User: What surface does this nanobody cover on its target, an alpha amylase C-terminal domain-containing protein from Blautia?

Target: MYAFLRKSDKEEILTVLNFDSIDLHNYEIQLPKHKHAVLLLDSNSKLFGGPGTNHYTFKNGSLELQIGHFSGQYFLLK

Starting nanobody: EVQLQASGGGLVQPGGSLRLSCAASGITFSTFQVSWYRQAPGKQREVVATIFNKDLITYQDSVEGRFTISRDMAKNTVYLQMNSLKPEDTAVYFCNARSGGRRLLDYWGQGTQVTVSS

Co-folded model of the target and the binder:
């Protein structure tokens, strides 16, 4: 798992990458600066021929996500 | 047995500095997200700083610019450098290591007291 932020004056985009051969579940990333996250893109979405967009929640500065093997996700953080 | 040993707390004047350390045994921090939490008397525990990897380091707004989290892979230790300390930073500080997957791995260290008194 690897993740990074791209920051601008107006928005922060979190990129999350799973380079492993296994799907990851209940994966938590602590983001104490932000109040919510919006999933912009999941490479598992049916638009890309995948099994479907994965679920996530964001509460109390914690992003809990599911991410498929060899997959990526982009989140807008606010 | 997994152990996280937090240390480096103490009493300091406002404007002072402390460095907290969280040394791990039984796990390797490089595969874990490591966070510093704090809990002041009568308040909920809150996340202060997190290092997920070298390109994802985040801070609570109230400490950004004053606190720096870092990791020493060779010593399997995470640090929190706390500068420009304020009375509102007074709390018990805890380190936490988390990893996701089929099972959530979630480890907590013992707290270390930080007191900033005017």
């Amino acid at each position: 798992m690897y993740a990074f932020l791209r920051k601008s004056d107006k928005e922060e985009i979190l990129t999350v990458l799973n380079f492993d051969s296994i799907d990851l579940h209940n994966y938590e990333i602590q983001l104490p600066k932000h109040k919510h996250a919006v999933l912009l893109l999941d490479s598992n979405s049916k638009l890309f021929g995948g099994p479907g967009t994965n679920h996530y929640t964001f509460k109390n500065g914690s992003l809990e996500l599911q991410i498929g093997h060899f997959s990526g996700q982009y989140f807008l953080l606010k | 047995e997994v152990q996280l040993q937090a240390s480096g707390g103490g009493l300091v004047q406002p404007g002072g500095s402390l460095r907290l350390s969280c040394a791990a045994s039984g796990i390797t921090f490089s595969t874990f997200q490591v966070s510093w939490y704090r809990q002041a008397p009568g308040k909920q525990r809150e996340v202060v700083a997190t290092i997920f990897n070298k390109d994802l380091i985040t801070y609570q707004d109230s400490v950004e610019g004053r606190f720096t989290i870092s990791r020493d892979m060779a010593k399997n230790t995470v640090y929190l450098q706390m500068n420009s300390l304020k009375p509102e930073d007074t709390a018990v500080y805890f380190c936490n290591a988390r990893s996701g997957g089929r099972r959530l791995l979630d480890y907590w260290g013992q707290g270390t007291q930080v007191t900033v008194s005017s």

Expert: It covers mostly strands, target Tyr2 to Leu5, Leu14 and Tyr27 to Gln30, along with the loop residues Pro32 and Lys33. Numbering is sequential along each chain and follows no antibody scheme. However plausible, the structures and binding effects here are all computed, not measured. Each mutant is compared with the baseline, the best design so far.

User: What happens with Gln33Arg and Phe52Asn in the binder?

Expert: The pair is predicted to be severely damaging. In the baseline, Gln33 in CDR1 hydrogen bonds to the backbone of target Glu28 and Gln30, while Phe52 in CDR2 rests against target Tyr2, Ala3, Tyr27 and Ile29. The mutant cannot be placed reliably. Arginine may fit poorly, or asparagine may be too polar for that patch.

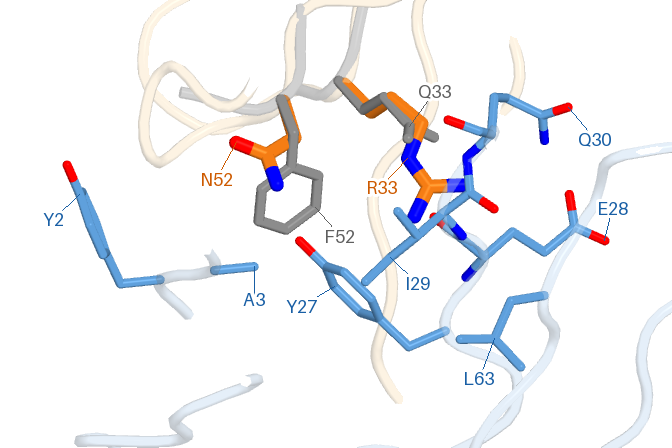
Gln33Arg and Phe52Asn overlaid on the baseline pose near target Tyr2, Ala3 and Tyr27 to Gln30, with old side chains gray, new ones orange and target residues blue. In every panel, a dashed line is a polar contact in that particular model; the text follows the consensus of the predictions, so the two can differ.

User: What about Asn53Ser with Leu56Ile?

Expert: This mutant is predicted to weaken binding greatly. In CDR2, Asn53 touches target Tyr2 and hydrogen bonds to the Ala3 backbone, and Leu56 meets target Ala3, Leu5 and Leu14. No dependable arrangement emerges for the mutant. Serine may be too short for that bond, but its effect cannot be separated from isoleucine's.

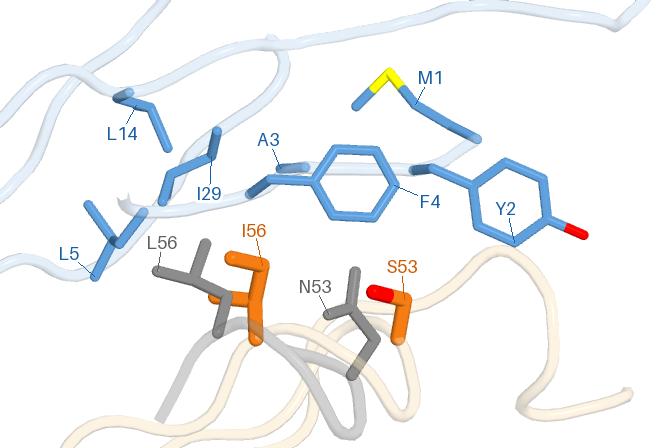
Asn53Ser and Leu56Ile beside target Met1 to Leu5 and Leu14.

User: And Gln33Asn with Lys54Phe?

Expert: Together they are predicted to be very damaging. Asparagine keeps the amide of binder Gln33 but is a carbon shorter, so it may not reach the target backbone. Binder Lys54 only grazes target Tyr2 beforehand. The mutant's position is too uncertain to show what either new side chain does.

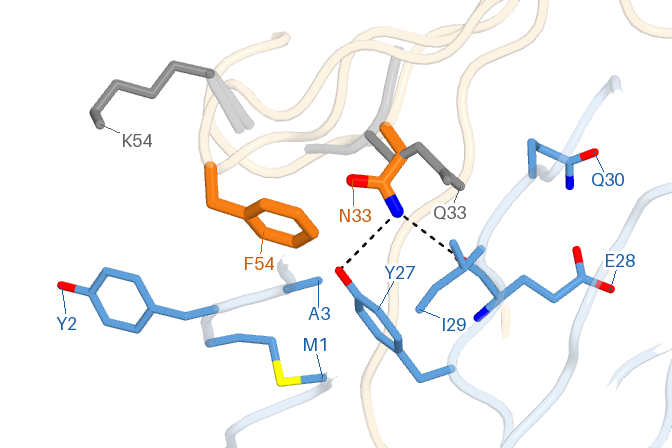
Gln33Asn and Lys54Phe with target Met1 to Ala3 and Tyr27 to Gln30.

User: How do Phe52Leu and Gly100Met fare?

Expert: They are predicted to strengthen binding, and both enter the baseline. Leu52 keeps only target Ala3 among the ring's former partners. In CDR3, Gly100 hardly reaches target Tyr27, whereas Met100 lies against target Met1 and Ile29 and forms a backbone hydrogen bond with Met1. Binder Thr50 and Asp55 also gain hydrogen bonds to the target backbone. Methionine may cover nonpolar surface that the ring vacates, though neither substitution is tested alone.

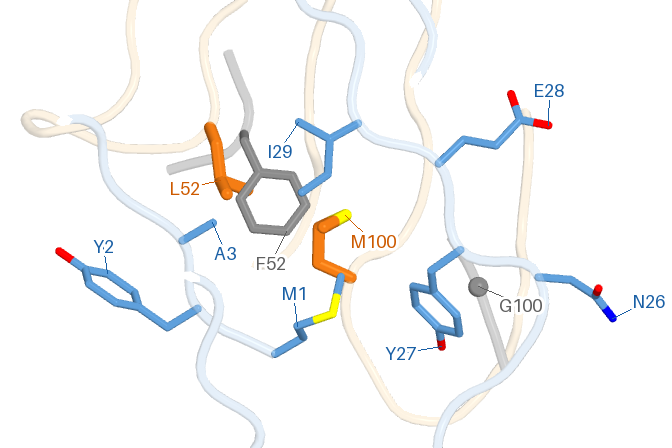
Phe52Leu and Gly100Met among target Met1 to Ala3 and Asn26 to Ile29.

User: What do Leu52Ser and Gly101Ala do?

Expert: They are predicted to weaken binding sharply. Baseline Leu52 touches target Ala3, and the backbone of binder Gly101 hydrogen bonds to target Tyr27. The mutant yields no trustworthy complex. Serine may give up useful nonpolar contact, or alanine may restrict the loop.

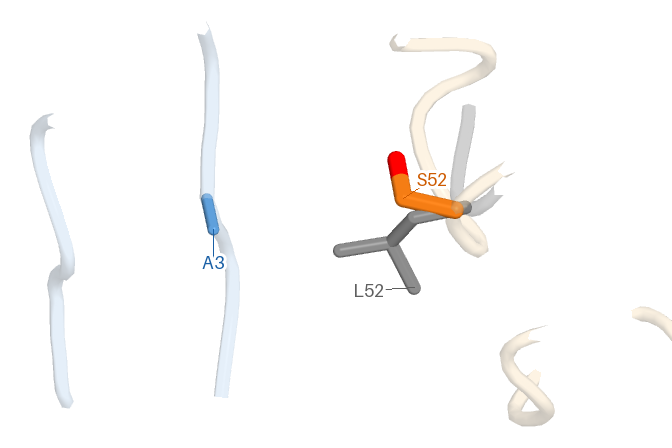
Leu52Ser overlaid on the baseline pose beside target Ala3.

User: What about Asp55Lys with Met100Phe?

Expert: This combination is predicted to be highly damaging. Binder Lys55 keeps the backbone bond with target Leu5 but loses aspartate's hydrogen bond to target Tyr2 and its contact with Phe4. Binder Phe100 still touches target Met1, but trades Ile29 for Tyr27 and loses the backbone bond with Met1. Either the charge reversal or the rigid ring could be responsible.

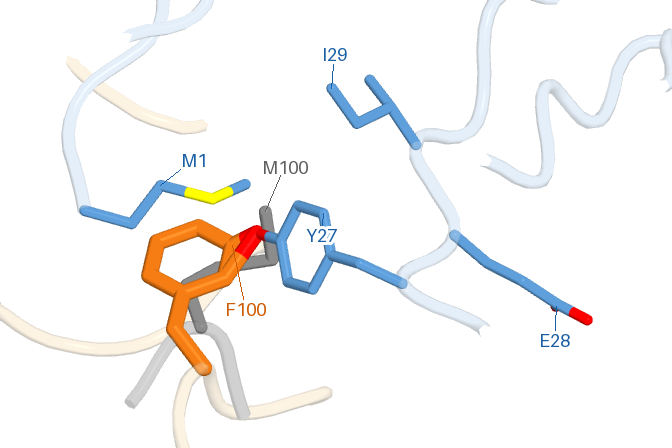
Met100Phe with target Met1 and Tyr27 to Ile29.

User: And Arg102Gln alone?

Expert: It is predicted to weaken binding. Arg102 in CDR3 forms a salt bridge with target Asp20, leans on Ile22 and bonds through its backbone to Tyr27. Glutamine merely brushes that area, and binder Met100 loses its bond with target Met1. A long, positive side chain probably helps tether the loop.

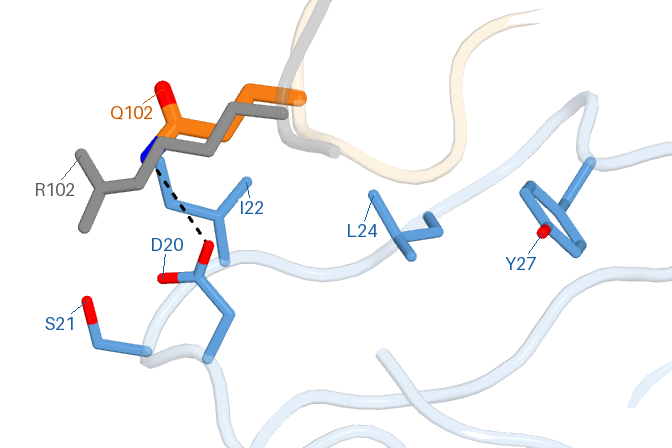
Arg102Gln near target Asp20, Ile22, Leu24 and Tyr27.

User: What is the effect of Thr50Ala?

Expert: The substitution is predicted to be damaging. Alanine still touches target Gln30 but lacks the hydroxyl with which this CDR2 threonine bonds to its backbone. Binder Tyr37 also loses its hydrogen bond to Gln30. Binder Thr58 picks up a bond to the same backbone, apparently without making up the difference.

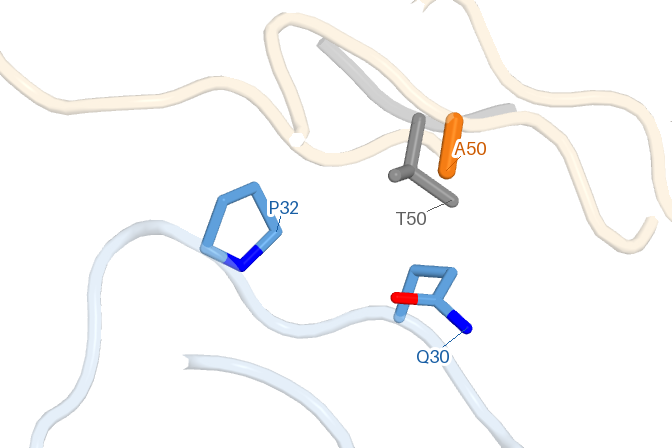
Thr50Ala beside target Gln30 and Pro32.

User: How about Leu56Val and Arg98His?

Expert: Binding is predicted to weaken greatly. The shorter Val56 keeps target Ala3 and Phe4 but no longer reaches Leu5. In CDR3, His98 touches target Glu28 without arginine's salt bridge, as expected of a mostly neutral side chain. Binder Leu52, Met100 and Arg102 also lose contacts, so the cost may be spread across both loops.

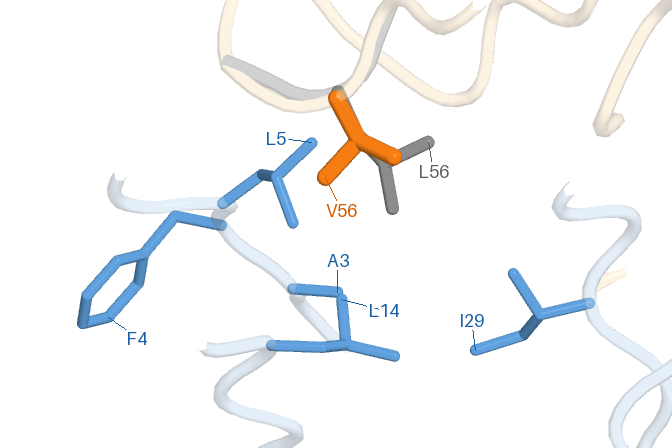
Leu56Val with target Ala3 to Leu5, Leu14 and Ile29.

User: What comes of Asn53Leu with Leu104Gly?

Expert: The mutant is predicted to be severely damaging to binding. Leucine cannot reproduce the side-chain hydrogen bond from binder Asn53 to target Ala3, and glycine removes the CDR3 side chain lying on target Asn26 and Tyr27. Either might matter, but no reliable placement is available to check.

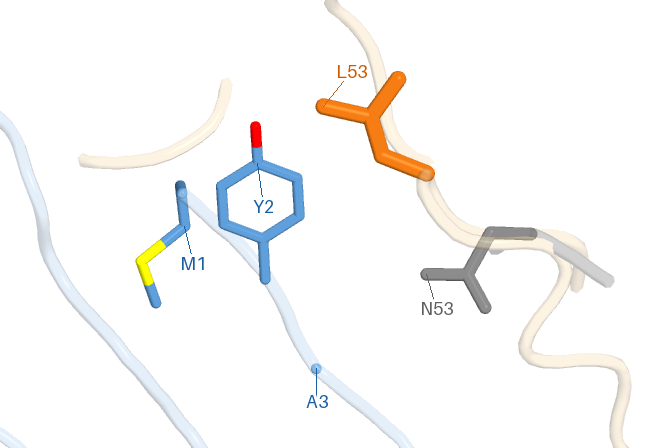
Asn53Leu beside target Met1, Tyr2 and Ala3.

User: And Leu104Val by itself?

Expert: It is predicted to weaken binding. Leucine covers target Asn26 and Tyr27, while valine only skims Asn26, and the bond between binder Met100 and target Met1 disappears. This suggests that the position needs reach as well as nonpolar character.

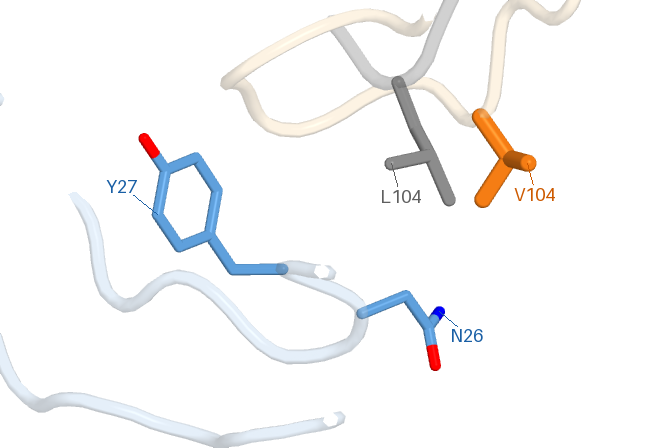
Leu104Val next to target Asn26 and Tyr27.

User: What does Leu56Ser do?

Expert: It is predicted to be advantageous and joins the baseline. Serine gives up target Ala3, keeps Phe4 and Leu5, and adds a hydrogen bond to the Leu5 backbone. Its neighbors adjust: binder Leu52 reaches target Leu5, Asn53 bonds to the backbone of target Met1, and Lys54 settles against target Tyr2, while binder Asp55 loses its hydrogen bonds. A small hydroxyl-bearing residue seems to suit this strand's available backbone.

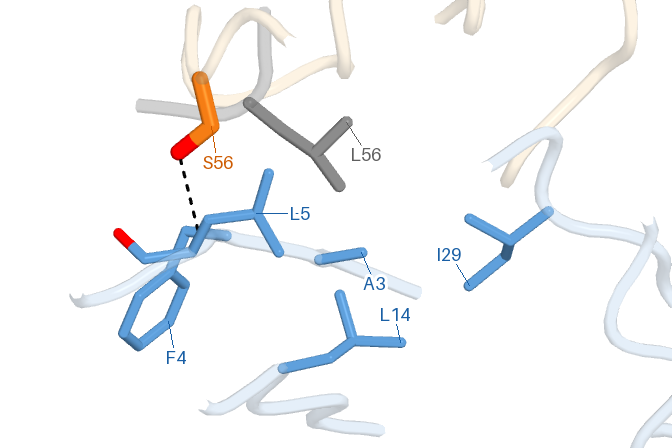
Leu56Ser with target Ala3 to Leu5, Leu14 and Ile29.

User: What about Ser35Ala with Arg102Lys?

Expert: The pair is predicted to be damaging. Binder position 35 loses only a faint touch on target Gln30. Lys102 retains target Ile22 but loses the Asp20 salt bridge and the backbone bond to Tyr27, and binder Tyr37, Asn53 and Gly101 lose hydrogen bonds too. Positive charge alone may not replace arginine's reach and shape, although Ser35Ala could contribute.

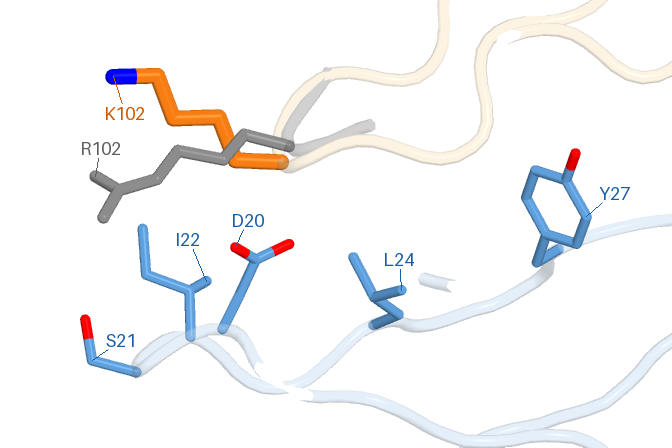
Arg102Lys near target Asp20, Ile22, Leu24 and Tyr27.

User: How do Phe32Tyr and Asp106Asn turn out?

Expert: They are predicted to strengthen binding, and both are carried forward. Neither position 32 in CDR1 nor 106 in CDR3 contacts the target consistently, before or after. Binder Arg98 gains a contact with target Gln30, but the contacts do not really explain the result.

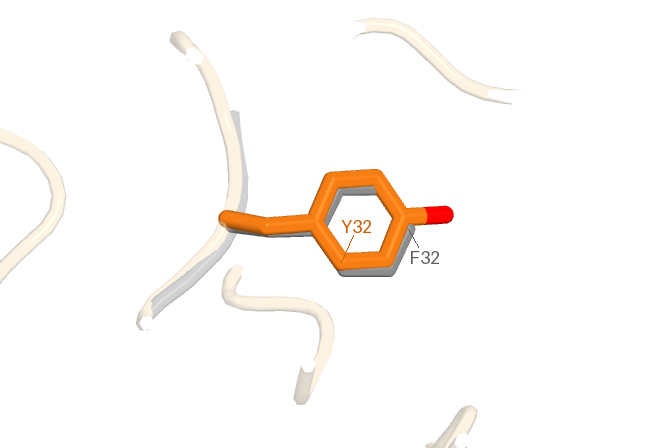
Phe32Tyr, with no target residue close enough to be drawn.

User: And Ser56Pro with Tyr59Met?

Expert: This mutant is predicted to weaken binding. Proline touches target Leu5 but loses serine's hydrogen bond and its contact with target Phe4. Binder position 59 remains at the fringe of target Pro32 and Lys33. A new salt bridge from binder Glu64 to target Lys7 apparently does not compensate. The missing hydroxyl is a plausible cause, though it is not isolated.

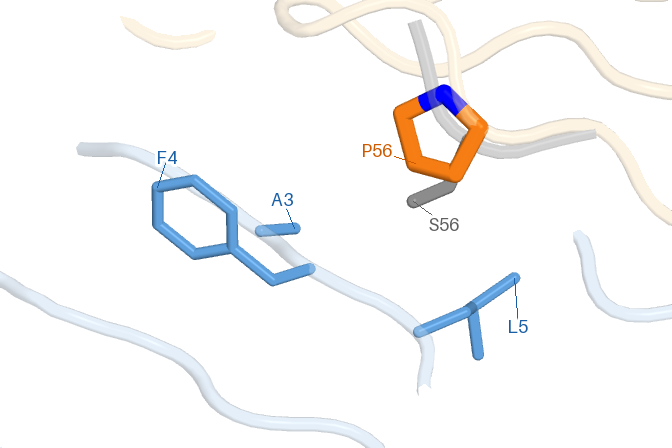
Ser56Pro beside target Ala3, Phe4 and Leu5.

User: What happens with Gly101Leu?

Expert: It is predicted to be damaging. Leucine preserves glycine's backbone bond to target Tyr27, and binder Met100 gains contact with target Ala3, but binder Leu104 loses its own backbone bond to Tyr27. Glycine may permit a loop shape that a side chain disturbs, which would also fit the Gly101Ala double mutant.

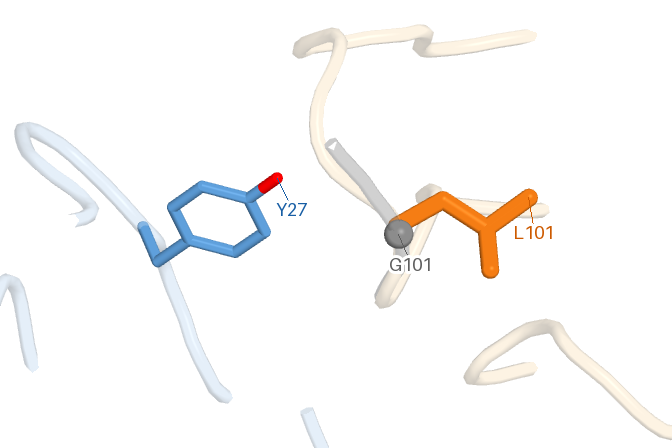
Gly101Leu next to target Tyr27.

User: Which design is best overall?

Expert: The one carrying Phe32Tyr, Phe52Leu, Leu56Ser, Gly100Met and Asp106Asn. Together these are predicted to be highly advantageous relative to the start, and the interface is modelled with confidence.

Final sequence: EVQLQASGGGLVQPGGSLRLSCAASGITFSTYQVSWYRQAPGKQREVVATILNKDSITYQDSVEGRFTISRDMAKNTVYLQMNSLKPEDTAVYFCNARSMGRRLLNYWGQGTQVTVSS

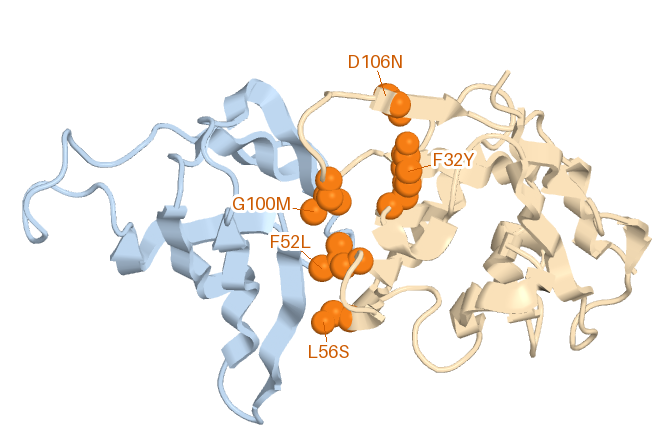
The whole final complex, with the target pale blue, the binder pale orange and side chains that differ from the start as orange spheres.

User: What does this target want from a binder?

Expert: The predictions favor polar side chains that can hydrogen bond to the target's backbone. Binder Gln33 and Thr50 serve target Glu28 and Gln30, while binder Asn53 and Ser56 serve the stretch from target Met1 to Leu5. Beside them, binder Leu52 and Met100, favored as a pair, supply nonpolar contact.

In CDR3, they favor arginines at 98 and 102 facing target Glu28 and Asp20, glycine at 101, and leucine at 104, with the loop's backbone bonding to target Tyr27. The framework adds Tyr37 and Val47 around target Gln30, and acidic Asp61 and Glu64 at target Lys33, though no mutant tests these.

The predictions argue most directly against removing the hydroxyl at binder position 50, adding bulk at 101, neutralizing 102 or shortening 104. Replacing Gln33, Asn53 or Arg98, or making position 52 polar, also looks unfavorable, but that evidence comes only from paired substitutions.